A phenylalanine on a helix near the C-terminus of the target, spore coat protein I from Clostridium botulinum CFSAN001627, lay at the heart of the site engaged by this nanobody. Nothing was tested in the laboratory: all structures and effects on binding came from a model.

Target sequence, possibly a single domain: MDNNDIWVIDFDKCKYDYCALDISYCLRRLLRRDGTKWNVELTINFLNQYEKYNTLTIDDYKYILSYLAFPQKYWKISRDYYANISKCNKKAFMSLIEKAVVQHEDQLTFARKFTEYIEFKFGVKL

Starting nanobody: QVQLQESGGGLVQAGGSLRLSCAASGNTEGIILMGWYRQAPGKERELVASIDRSGRKNYADSVKGRFTISRDNAKNTVYLQMNSLKPEDTAVYYCAAMKLEYDGTNPDDSRLKTYWGQGTQVTVSS

Folding the sequences together gives this model.
């Protein structure tokens, strides 16, 4: 039910500009939804549908992987820590990092699997 | 389980042609990418050509213009037409398929599994 509807809806929302950035932004929003849990199949199916009409190069795939694998929560937490390092409660900061690590497990698993797909598809090692 | 059966290898003189076939059988639903890899003695296995569900093809630089990958979806079969063969094309050629699988109990487990054939020898004499 949801997978087929999600594919159609999300493709339509991203249809007007097919650059790697717009694809990455659309996929990130989909993959962050609780119901998707960073499902790599969703990404591969989306890209396969897109590639029926447009070619994506290995550089496009590398861009998309890098964008989706970027640990945005860690970046925001780290940025806030360094901005207040002289006043920071380090134990409270480590607790926030520990919680963010748990929340990123799905993203890390996605990144590893999507990397494997790209490596097979293009015959490269990233 | 997926079984891959290669055929069409053999001995051919330089400048000649061969056509490799790879028939996929078993539980083939979920195959997202198929391709041909080769391994010459003492060398690492390398991509020759791949084809995904969208029909997008990728080739190693060393074979572009000489080799063509194609697919017959009705037969779950992938072909590699090899023209203008050179002695450096001598290798064992492996069919490979990448499949999305679930363990049946956890949809969060994204499972990319690669299946390999037993390989077929291609020998190109001077």

Numbering runs sequentially along each chain, without an antibody scheme. The nanobody's framework and all its CDR loops met the target, with Leu33, Tyr37, Ala96, Met98 and Thr114 gathered around that phenylalanine, the target's Phe120. Each step changed the nanobody's best design so far, called the parent.

## Step 1: p.Arg56Trp

Arg56 in CDR2 formed a salt bridge with the target's Glu51 and lay against Thr55. With tryptophan there, the design was a poorer predicted binder and was dropped. The ring rested on the target's Lys121 and Phe122 instead. Binder Asn58 gained a backbone hydrogen bond, but binder Tyr37 lost its own to Phe120, suggesting that the bulk disturbed the fit nearby.

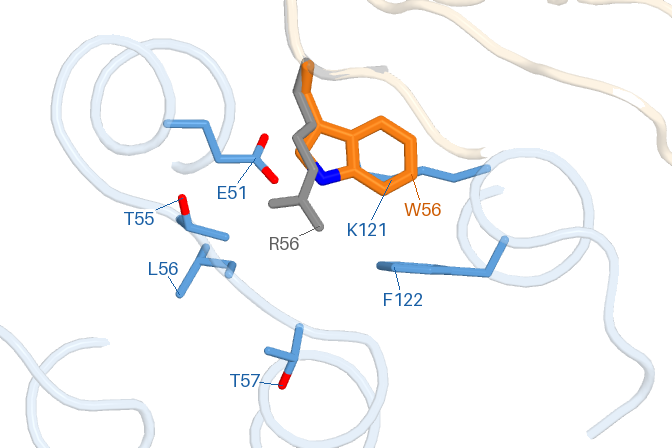
The p.Arg56Trp change near Glu51, Thr55, Lys121 and Phe122, with the old side chain gray, the new one orange and target residues blue. The close-ups each come from a single predicted structure, whose polar contacts are dashed; the text counts only contacts that most of the models share.

## Step 2: p.Ser54Lys

Ser54 in CDR2 sat against the target's Asn48 and Lys52. Lysine made a far poorer predicted binder, so serine stayed. The complex could not be modelled reliably, leaving no contacts to interpret. A long, positive side chain may have been crowded here or repelled by Lys52.

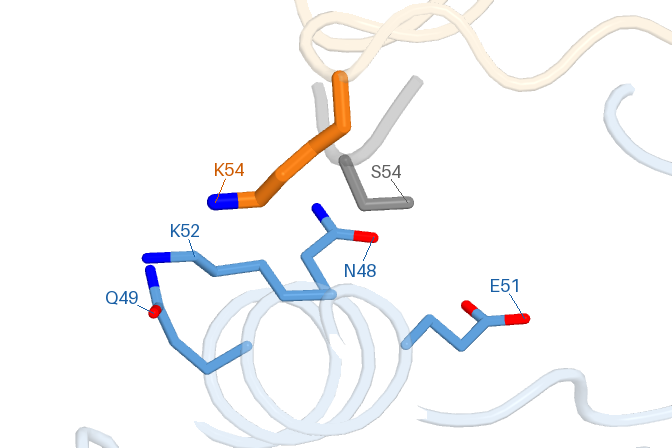
The p.Ser54Lys change beside target Asn48, Gln49, Glu51 and Lys52.

## Step 3: p.Met98Leu

Met98 in CDR3 leaned on the target's Tyr117 and Phe120. The leucine variant was a better predicted binder and became the parent. It touched the same rings, so the contacts alone did not explain the gain. Leucine is less flexible than methionine and may have settled against them more readily.

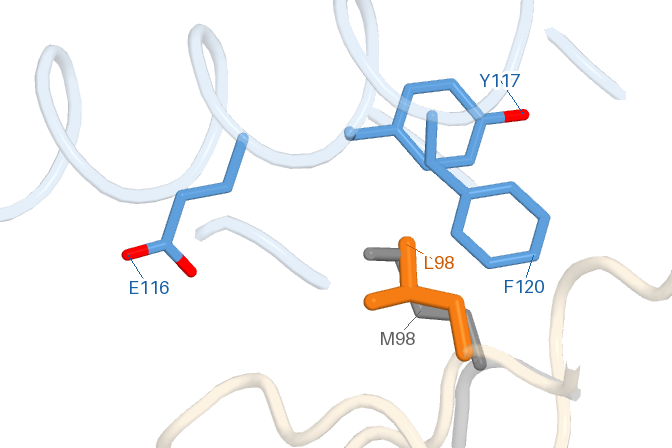
The p.Met98Leu change with target Glu116, Tyr117 and Phe120.

## Step 4: p.Ile32Leu

In this parent, Ile32 in CDR1 touched only the target's Tyr117. Leucine gave a better predicted binder and was kept. It reached Ile44 as well, a contact isoleucine had made in the starting design. Moving the branch farther from the backbone probably helped it span both helices.

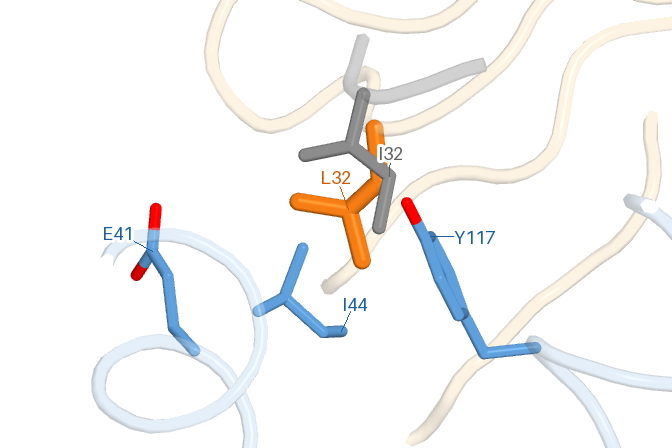
The p.Ile32Leu change among target Glu41, Ile44 and Tyr117.

## Step 5: p.Arg56Ile

Arg56 now lay along the target's Glu51 and hydrogen-bonded to Thr55 and the backbones of Glu51 and Asn54. Isoleucine was about as good a predicted binder, and the parent stood. It kept only the packing on Glu51, while binder Ser54 gained a hydrogen bond to the Asn48 backbone. Arginine's polar contacts seemed dispensable, pointing to size or shape as tryptophan's problem.

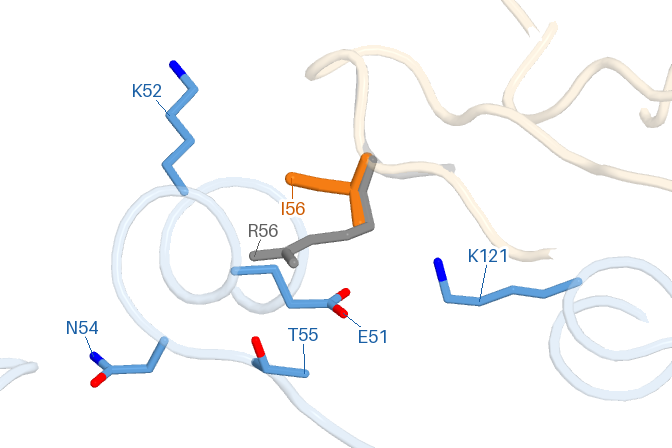
The p.Arg56Ile change near target Glu51, Asn54 and Thr55.

## Step 6: p.Asp108Glu

Asp108 in CDR3 had begun in a salt bridge with the target's Lys37, but had no consistent partner in this parent. Glutamate made neither a better nor a poorer predicted binder and was not adopted. The longer chain touched Lys37, and binder Arg56 regained its salt bridge with Glu51. Such exposed contacts may have been worth little.

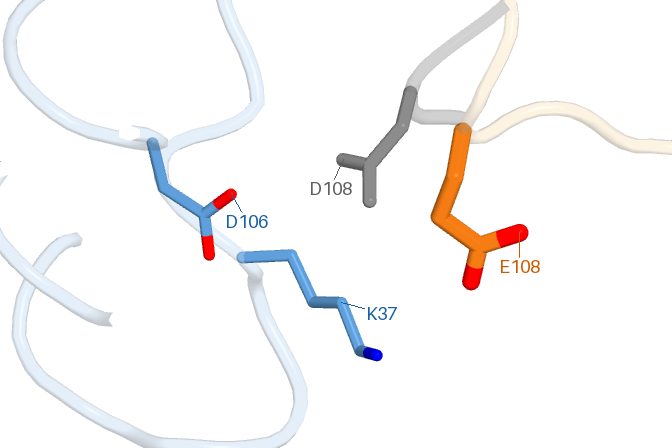
The p.Asp108Glu change with target Lys37 and Asp106.

## Step 7: p.Leu33Ile and p.Leu100Ile

Leu33 in CDR1 nestled against the target's Tyr117, Phe120 and Lys121, and Leu100 in CDR3 against Glu41. Together the changes produced a better predicted binder, and both were carried forward.

Each isoleucine kept its predecessor's partners. Elsewhere in the binder, Leu32 reached Glu41, Leu98 reached Glu116 and Tyr102 gained a hydrogen bond to Asn39, while Asn58 lost one to the Lys121 backbone. Branching near the backbone may have seated the loops more snugly, but neither change could be credited alone.

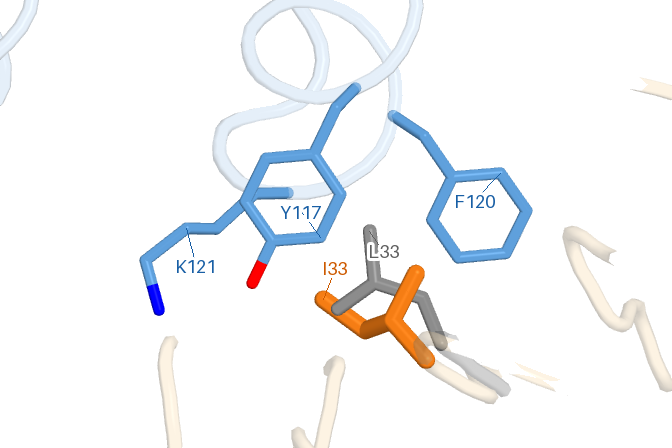
The p.Leu33Ile change against target Tyr117, Phe120 and Lys121.

## Step 8: p.Leu98Phe

Leu98 contacted the target's Glu116, Tyr117 and Phe120. As a predicted binder, the phenylalanine variant roughly matched the parent, so leucine remained. The ring met the same residues, suggesting there was room for it but little to gain from extra size.

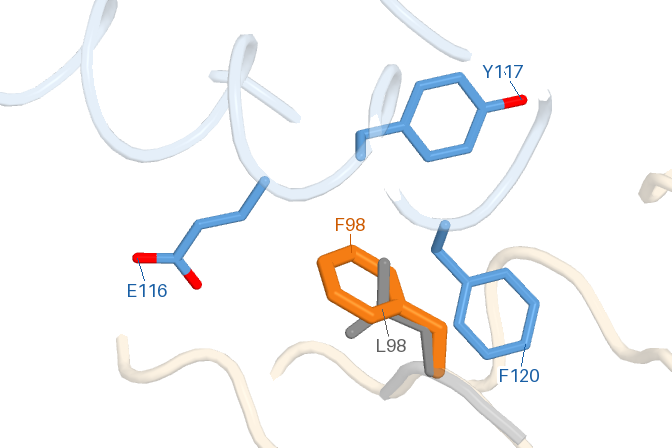
The p.Leu98Phe change beside target Glu116, Tyr117 and Phe120.

## Step 9: p.Thr114Ser

Thr114 in CDR3 rested on the target's Phe120. Serine left the design a comparable predicted binder and was not kept. Without the methyl group, no lasting contact remained, though binder Asn58 recovered its bond to the Lys121 backbone. Threonine's packing was probably a minor contribution.

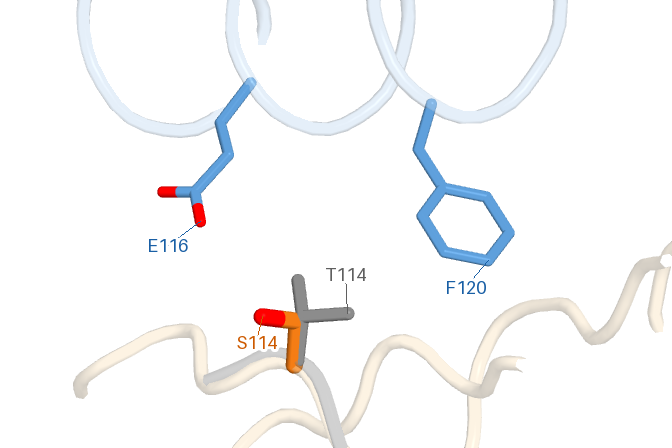
The p.Thr114Ser change near target Glu116 and Phe120.

## Step 10: p.Arg53Lys

Arg53 in CDR2 made a salt bridge with the target's Glu41 and a hydrogen bond to Asn45. Lysine yielded a similar predicted binder, and arginine stayed. The Asn45 bond survived, but the salt bridge and binder Leu32's contact with Glu41 disappeared. Neither appeared essential.

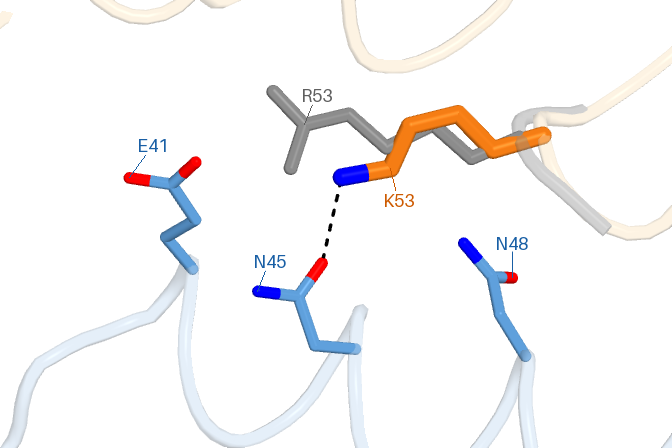
The p.Arg53Lys change with target Glu41, Asn45 and Asn48.

## Step 11: p.Asp52Thr and p.Arg56Ile

Asp52 in CDR2 hydrogen-bonded to the target's Asn48 and paired with Lys121, but sat near the like-charged Glu51. Arg56 bonded to Thr55 and the Glu51 and Asn54 backbones. The combination was level with the parent as a predicted binder and was set aside.

Thr52 lay against Asn48, and Ile56 against Glu51 and Lys52, while binder Leu32 lost touch with Ile44 and Tyr117. Relief from repulsion may have offset the lost contacts.

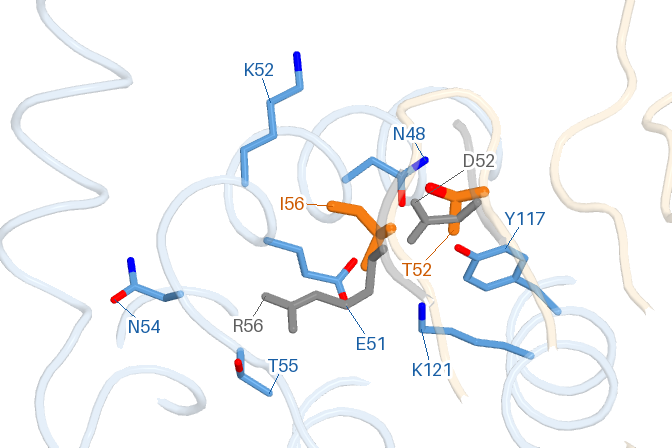
The p.Asp52Thr and p.Arg56Ile changes among target Asn48, Glu51, Lys52, Thr55 and Lys121.

## Step 12: p.Ile100Val

Ile100 lay against the target's Glu41. Shortening it to valine gave an essentially equal predicted binder, leaving the parent in place. Valine held the same contact, so the extra carbon apparently mattered little.

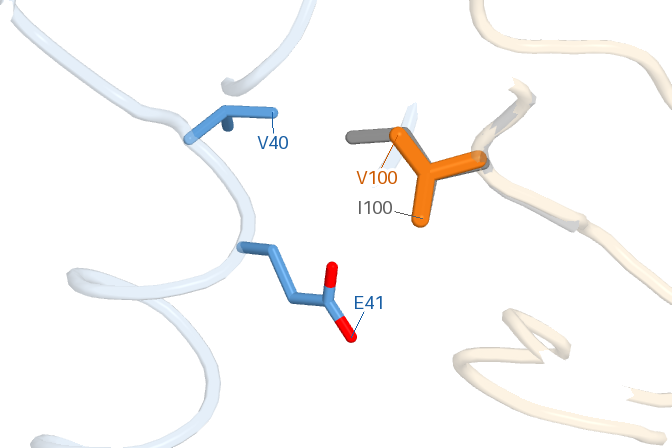
The p.Ile100Val change beside target Val40 and Glu41.

## Step 13: p.Leu112Ile

Leu112 in CDR3 sat against the target's Lys113 and Glu116. The isoleucine design was much the same as a predicted binder and went no further. Both contacts persisted, although binder Leu98 lost Glu116. Either isomer seemed able to cover the carbon stems of these charged residues.

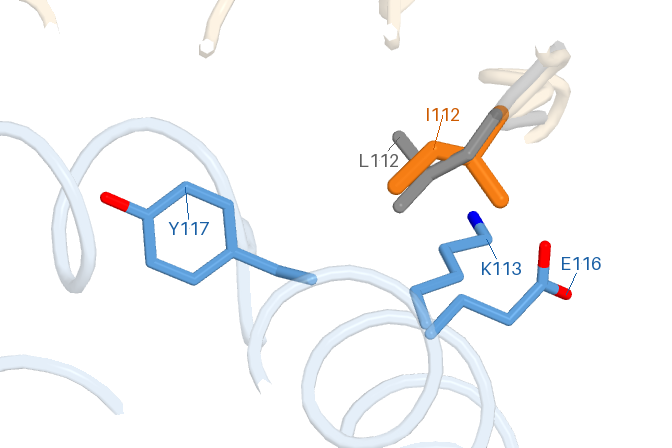
The p.Leu112Ile change with target Lys113, Glu116 and Tyr117.

## Step 14: p.Arg53Tyr and p.Leu112Glu

Arg53 engaged the target's Glu41 and Asn45, and Leu112 covered Lys113 and Glu116. A poorer predicted binder resulted, and both changes were discarded.

Tyr53 lost arginine's partners and only grazed Asn48. Glu112 still touched Lys113 but brought negative charge near Glu116. Binder Leu32 and Leu98 also lost Glu41 and Glu116, respectively. The missing polar contacts, the repulsion or both could have been responsible.

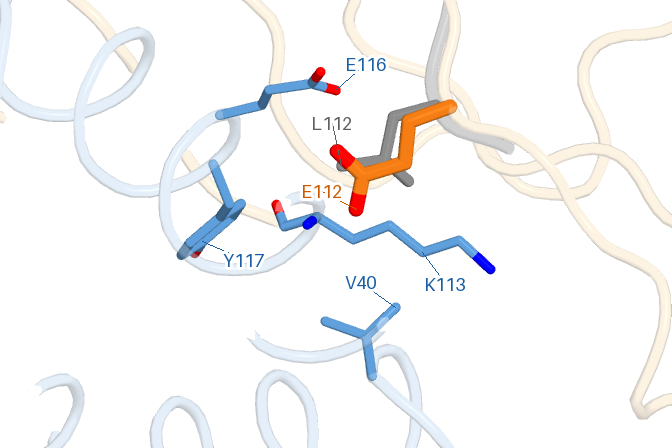
The p.Leu112Glu change near target Val40, Lys113, Glu116 and Tyr117.

## Step 15: p.Asp52Thr

Asp52, with its bonds to the target's Asn48 and Lys121 and its proximity to Glu51, was now changed alone. Threonine proved about an equal predicted binder and was not retained. It merely brushed Asn48, Tyr117 and Lys121, and binder Arg56 lost its bond to Thr55. Aspartate's attraction and repulsion may have roughly cancelled.

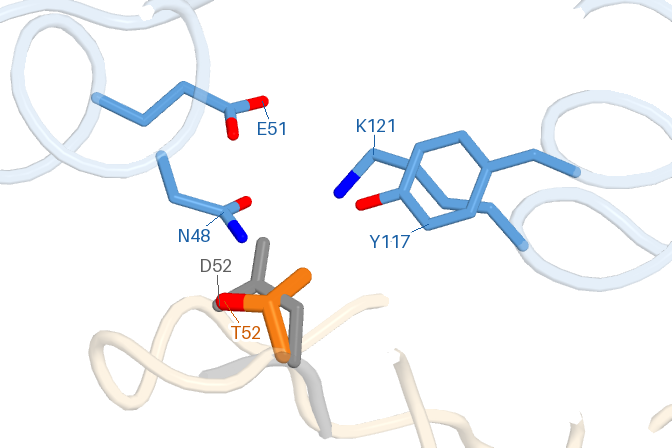
The p.Asp52Thr change among target Asn48, Glu51, Tyr117 and Lys121.

## Step 16: p.Asp108Glu

In the current parent, Asp108 only skimmed the target's Lys37. Glutamate again made no appreciably better or poorer predicted binder, so aspartate remained. This time it lay near the target's like-charged Asp106. Its shifting neighbours suggested a loosely held edge of the interface.

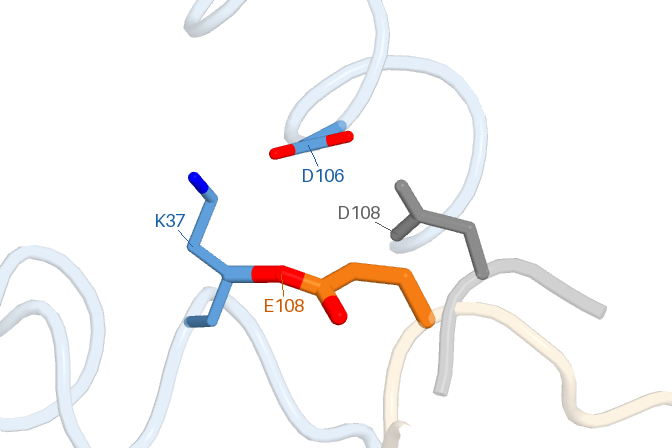
The p.Asp108Glu change with target Lys37 and Asp106.

## The resulting design

The best design came from step 7 and carried p.Ile32Leu, p.Leu33Ile, p.Met98Leu and p.Leu100Ile. It was a far better predicted binder than the starting nanobody, with a confidently modelled interface.

Final sequence: QVQLQESGGGLVQAGGSLRLSCAASGNTEGILIMGWYRQAPGKERELVASIDRSGRKNYADSVKGRFTISRDNAKNTVYLQMNSLKPEDTAVYYCAALKIEYDGTNPDDSRLKTYWGQGTQVTVSS

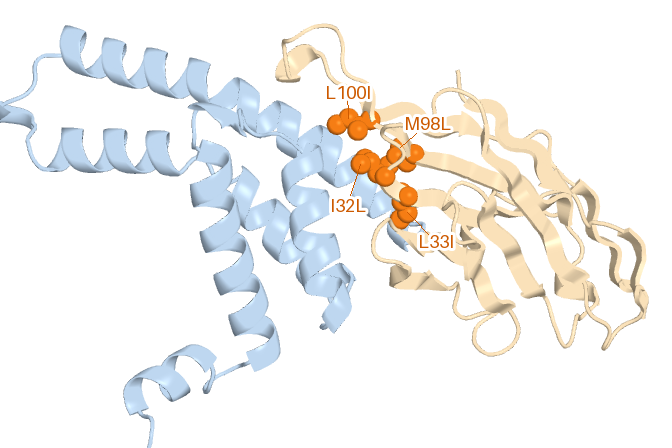
The final complex, with the target pale blue, the binder pale orange and side chains that differ from the start as orange spheres.

## What the target wants

The predictions favored closely fitted aliphatic side chains around the target's Tyr117 and Phe120, extending toward Ile44 and Glu41. In the binder, that meant leucine at 32, leucine or phenylalanine at 98, and isoleucine at 33 together with isoleucine or valine at 100. Leucine or isoleucine suited 112.

Binder Tyr37 and Ser50 hydrogen-bonded to the target backbone at Phe120 and Lys121, and Tyr102 to Asn39 and Glu41. Leu47, Asn58 and Ala96 added packing. None was varied, so their importance remained untested.

The polar rim was more forgiving. The predictions accepted arginine or lysine at binder position 53, aspartate or threonine at 52, arginine or isoleucine at 56, either acid at 108, and threonine or serine at 114. They favored keeping serine at 54 and avoiding tryptophan at 56, tyrosine at 53 combined with glutamate at 112, and above all lysine at 54, beside the target's Lys52.